The target is a bacterial DUF3253 domain-containing protein, possibly a single domain of it: MPQHERQTDQRLERAILELLDGRAPGATICPSDAARAVFEGEDDGWRALMEPARRAARRLATAGEVEITQAGRPVDPDKARGPIRIRRLR

The starting binder is a nanobody (VHH), numbered sequentially along its chain: EVQLVESGGGLVQPGGSLTLSCAASGFTFSNYIMAWYRQAPGKKRELVAAISQSGLTYYMDSVKGRFTISRDNAKNSVYLQMNSLRAEDTAVYYCARRKIGRRPPDSWGQGTLVTVSS

Folding the sequences together gives this model.
Amino acid sequence: MPQHERQTDQRLERAILELLDGRAPGATICPSDAARAVFEGEDDGWRALMEPARRAARRLATAGEVEITQAGRPVDPDKARGPIRIRRLR
Amino acid sequence: EVQLVESGGGLVQPGGSLTLSCAASGFTFSNYIMAWYRQAPGKKRELVAAISQSGLTYYMDSVKGRFTISRDNAKNSVYLQMNSLRAEDTAVYYCARRKIGRRPPDSWGQGTLVTVSS
């Protein structure tokens, strides 16, 4: 894995956890919240971070740090299609 | 009865390699996330690596590029290949299973000791 991809992945994982830890229990974010938080440009370039953000969420779900939900229900992160929400596991 | 039995621990010099194995029984292995945790003396047990039902992996930062988790659903087994071992990797390593959407593992093995020493 290229070095800059590893750094971006790590920043997205950290951003997801920081955003969730700053919110009320049970609150959710979407991958775009993390993508925007990590992106340093002034344009729509954060959209290129959407798939990396979804991958970061799946890795955190595999680690047991978050769960991925759709329509308010936990889903298998490997099988989820379409828009997702991310919730901190406690 | 759920059982997770680790093996492959031992004494190894810095820079060396070990492969840990975990044999699972008593449940439908392919339906669970499997993980390796470790606990060094005086420290909290920490997640080292995890692997999902479909093979998606997670690694703690300090082991990325050195450790590889894998699973073989036909053999009900999960493995941890540990390369470039360092003294700070010394710990008891535990196999664990976890249900998707739950934070703590619900079953643990007894552990296998890895000692990295000159």

All structures and effects on binding described here are computed predictions, not laboratory measurements.

The first candidate carries P104R in the binder's CDR3, where the proline has no lasting contact with the target. Predicted binding is stronger, and this becomes the parent sequence for further substitutions. The arginine finds no lasting partner either, while binder I33 and R98 lose their packing against target T62 and G64, respectively. The contacts do not explain the gain.

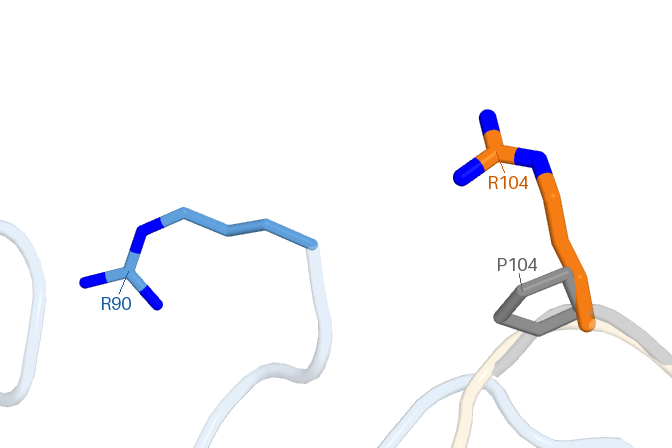
P104R with target R90, showing the old side chain in gray, the new one in orange and the target residue in blue. These views use one predicted model apiece and draw its polar contacts as dashes; the discussion ignores those that don't recur across predictions.

The next candidate combines I33Y in CDR1, L56F in CDR2 and R103K in CDR3. In the parent sequence, I33 grazes target T62 and L56 rests on target R58, both helical residues. Binder R103 forms a salt bridge with target E65, lies near the like-charged R88, packs against L89 and R90, and hydrogen-bonds to the L89 backbone. Predicted affinity rises, and all three substitutions enter the parent sequence.

Y33 now packs against target T62, F56 covers target R58 and R59, and binder Y58 also reaches R59. K103 keeps the arginine's contacts apart from the backbone hydrogen bond. The aromatic rings may cover the helical surface more fully, but no single substitution can be credited.

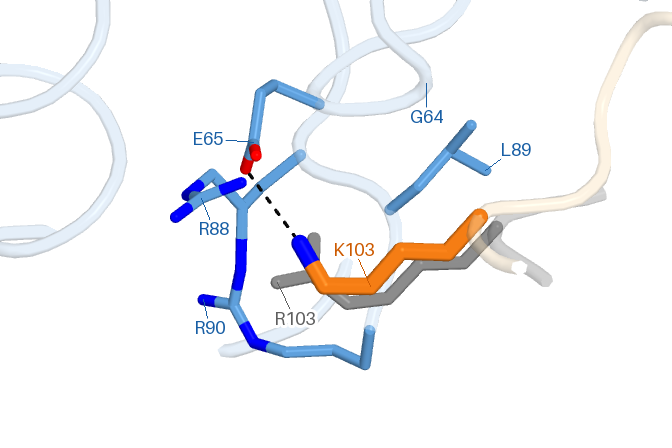
R103K with target G64, E65, R88, L89 and R90.

K103Y replaces the lysine that pairs with target E65 and leans on L89 and R90. The candidate ranks worse and is dropped. Tyrosine preserves the packing but cannot form the salt bridge, which suggests that a positive charge is useful here despite the nearby target R88.

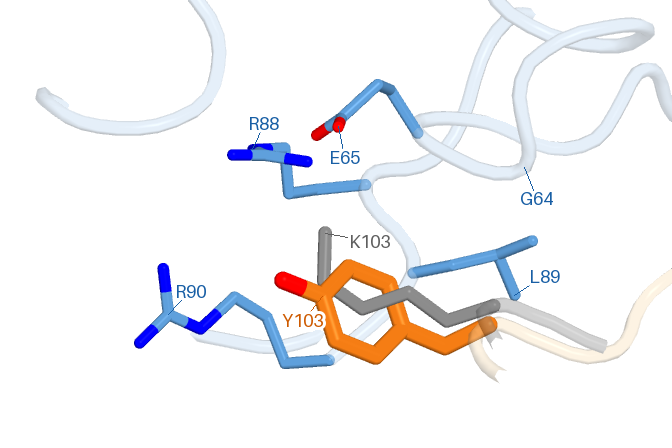
K103Y with target G64, E65, R88, L89 and R90.

In CDR2, S52Y changes a serine that hydrogen-bonds to target D78. Predicted binding is much weaker, so serine stays. The candidate cannot be placed reliably on the target, leaving its contacts unknown. A bulky ring probably does not fit where the short hydroxyl side chain meets the aspartate.

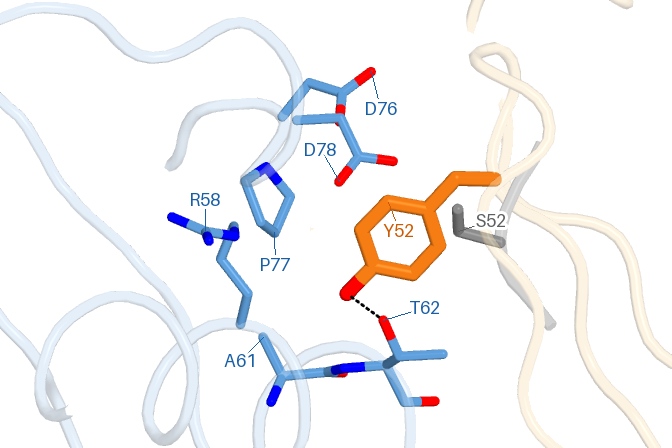
S52Y with target R58, A61, T62, D76, P77 and D78.

Y58R alters the CDR2 tyrosine lying across target R59, T62 and A63. Predicted affinity falls sharply, and the parent sequence is retained. Arginine touches the same residues and adds a salt bridge to target E13. That pairing apparently cannot make up for losing the ring, or perhaps for bringing positive charge close to target R59.

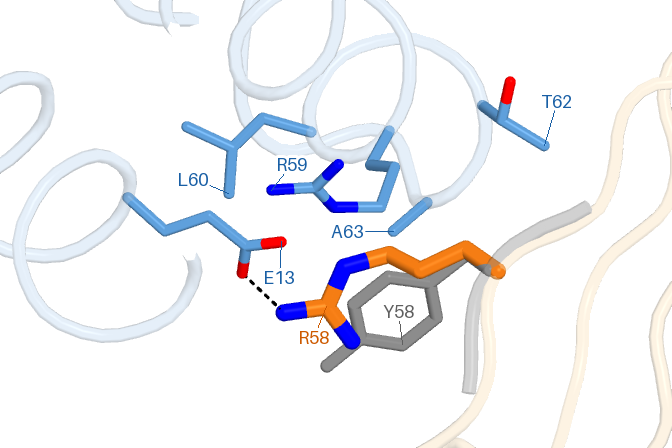
Y58R with target E13, R59, L60, T62 and A63.

Another candidate joins Y33I, K99N and K103R. Y33 sits against target T62, K99 in CDR3 has no consistent partner, and K103 engages target E65, L89 and R90. The combination is predicted to impair binding and is not kept. I33 only brushes T62, N99 stays unengaged, and R103 keeps the salt bridge while regaining the hydrogen bond to the L89 backbone. Reduced packing at position 33 is a plausible cause, though the three effects cannot be separated.

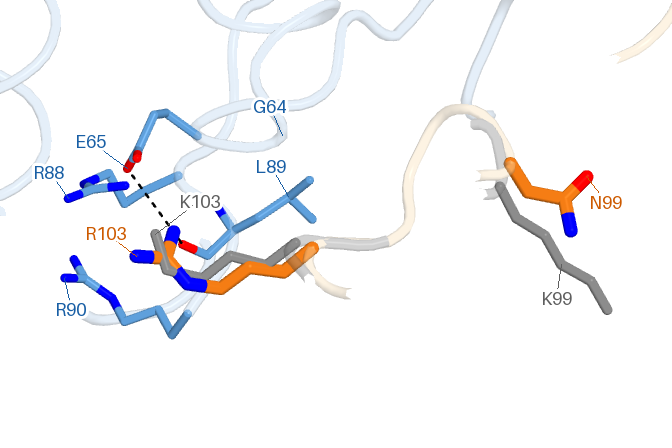
K103R and K99N with target G64, E65, R88, L89 and R90.

Y33R, on its own, exchanges the CDR1 ring resting on target T62 for a long, charged side chain. It is predicted to be very harmful, and Y33 remains. No dependable binding arrangement emerges. The threonine's methyl group likely suits an aromatic face better than it suits a charge.

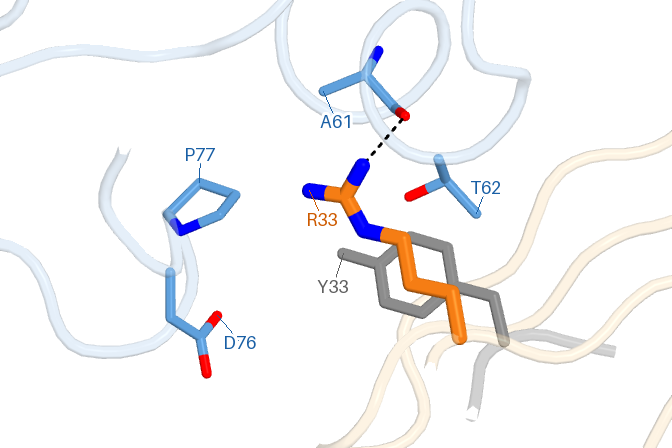
Y33R with target A61, T62, D76 and P77.

In CDR3, R98L replaces an arginine that hydrogen-bonds to the backbone of target A61 and T62. This candidate ranks far worse and is set aside. Its position on the target is uncertain. Backbone carbonyls near the end of a helix are often free to accept hydrogen bonds, and leucine's side chain has none to donate, which may account for the loss.

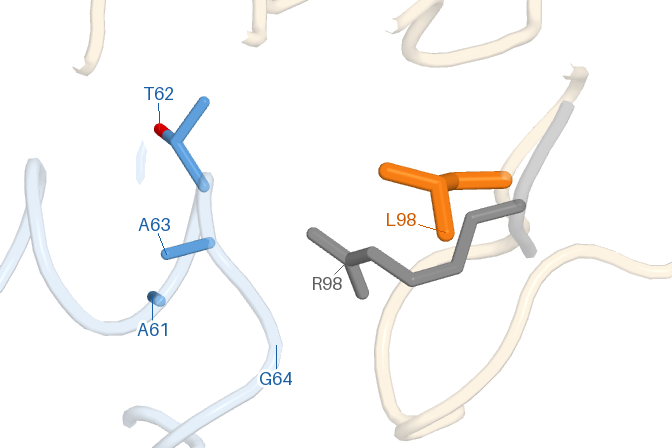
R98L with target A61, T62, A63 and G64.

Y58I puts a branched aliphatic residue in place of the tyrosine that contacts target R59, T62 and A63. Predicted binding is far weaker, leaving the parent sequence unchanged. Isoleucine still reaches those residues, but binder A50 loses its packing against target T62. Since arginine also fares badly here, the tyrosine's flat shape may be what seats CDR2 on the helix.

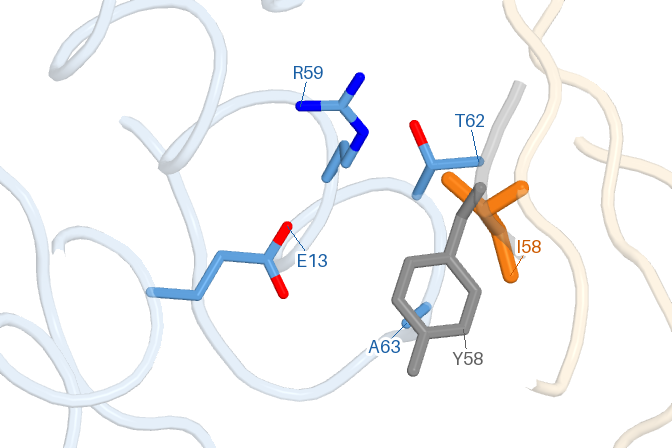
Y58I with target E13, R59, T62 and A63.

Y33L, T57W and I100K come together in one candidate. Beforehand, Y33 contacts target T62, T57 in CDR2 skims target R59 and T62, and I100 in CDR3 lies against target D76 and P77. Predicted affinity falls steeply, and none of the three is adopted. There is no trustworthy model of the new contacts. Losing the ring at 33, crowding at 57 or charging a nonpolar contact at 100 could each contribute.

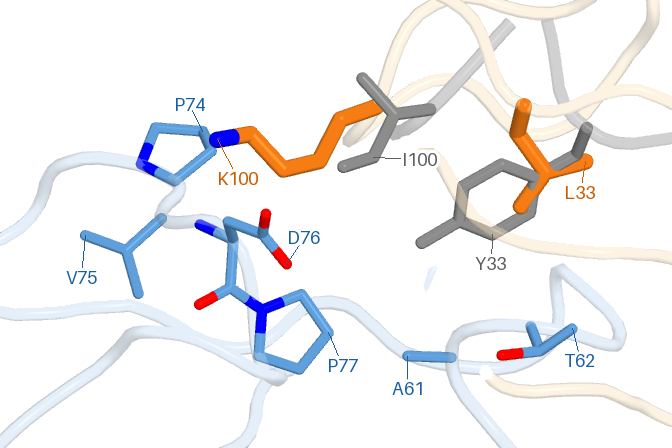
I100K and Y33L with target A61, T62, P74, V75, D76 and P77.

R98S shortens the side chain that hydrogen-bonds to the target backbone at A61 and T62. The substitution is predicted to be harmful, so arginine is kept. Serine makes no persistent contact, probably because it is too short to span the gap. Together with the leucine result, this suggests a need for both reach and hydrogen-bond donors.

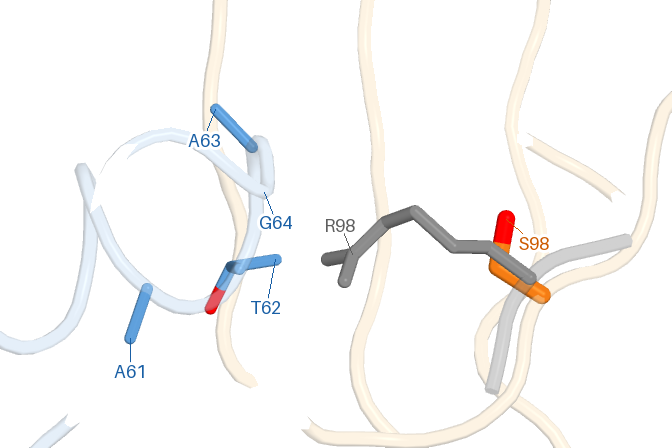
R98S with target A61, T62, A63 and G64.

F56N swaps the CDR2 ring covering target R58 and R59 for a small amide. The candidate ranks worse, and phenylalanine stays. N56 gains a hydrogen bond to target D78 but gives up the packing, and binder Y58 loses contact with target R59. Covering the long arginine side chains seems to be worth more than another polar bond.

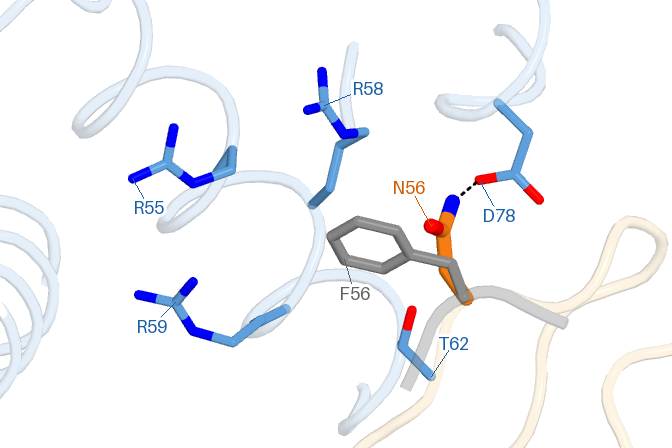
F56N with target R55, R58, R59, T62 and D78.

I100F enlarges the CDR3 residue that rests on target D76 and P77. It is predicted to improve binding and joins the parent sequence. Phenylalanine keeps both contacts and extends to target V75. The broader ring likely makes better use of the nonpolar surface offered by the valine and proline.

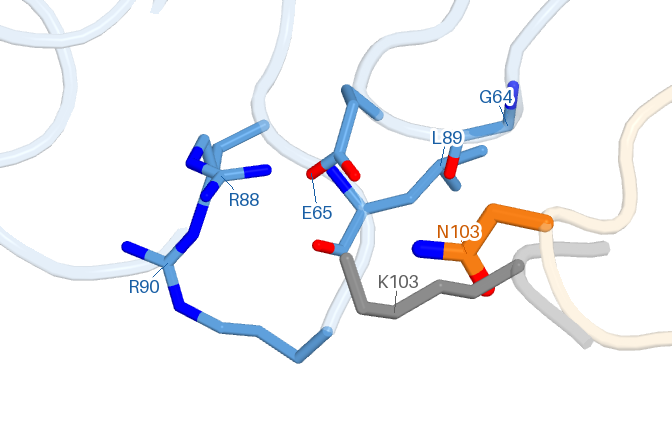
K103N, laid onto the parent sequence's pose, with target G64, E65, R88, L89 and R90.

One candidate belongs just before I100F in the order, and is compared with the parent sequence that still has I100. It combines Y33N, T57E and K103N, changing the ring on target T62, the threonine grazing target R59 and T62, and the lysine paired with target E65. It ranks far worse and is discarded. It has no reliable placement, perhaps because the ring and the salt bridge disappear together. The parent sequence going forward is the one with I100F.

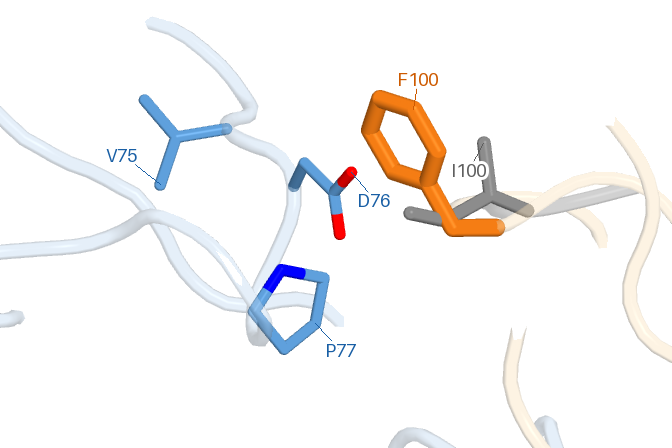
I100F with target V75, D76 and P77.

G101V adds a side chain to a CDR3 glycine that lightly touches target E67 and L89. Predicted binding is much weaker, and glycine is retained. Valine makes only glancing contact with target P74 and L89, which does not explain so large a loss. Its branching next to the backbone may strain the loop.

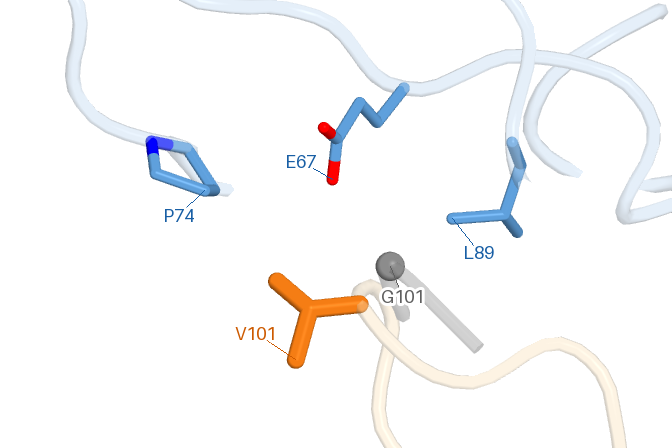
G101V with target E67, P74 and L89.

G101Y places a ring at the same glycine, beside target E67 and L89. The substitution is predicted to be harmless but brings no clear gain, so it is not carried forward. Both Y101 and binder F100 now pack against target P74. Because the larger tyrosine is tolerated, valine's problem is more likely shape than size.

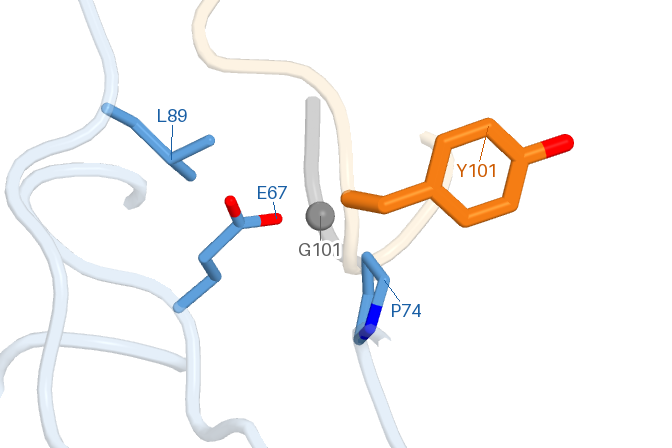
G101Y with target E67, P74 and L89.

The best design carries I33Y, L56F, I100F, R103K and P104R. It ranks far better than the starting nanobody, and its interface is predicted with moderate confidence.

Its sequence is: EVQLVESGGGLVQPGGSLTLSCAASGFTFSNYYMAWYRQAPGKKRELVAAISQSGFTYYMDSVKGRFTISRDNAKNSVYLQMNSLRAEDTAVYYCARRKFGRKRPDSWGQGTLVTVSS

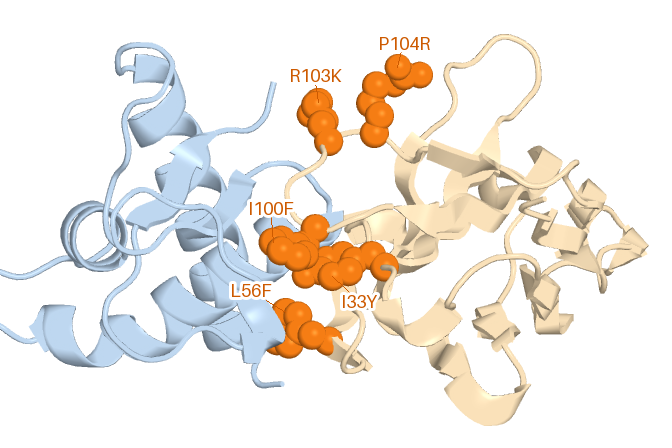
The final complex, with the target in pale blue, the binder in pale orange and side chains that differ from the start as orange spheres.

Against this target, the predictions favor aromatic binder residues at 33, 56 and 58, covering the helical surface formed by target R58, R59, T62 and A63, with binder L47 and A50 packing alongside. They also favor phenylalanine at binder position 100, over target V75, D76 and P77. The preferred polar anchors are binder S52 and S54 on target D78, a long donor such as binder R98 on the backbone of target A61 and T62, and a positive residue at binder position 103 facing target E65. Binder R104 is predicted to help without any lasting contact.

The predictions argue against bulk at binder position 52, shorter side chains at 98, valine at 101 and loss of the charge at 103. They also disfavor giving up the rings at 33, 56 or 58, even where the replacement gains a hydrogen bond or a salt bridge.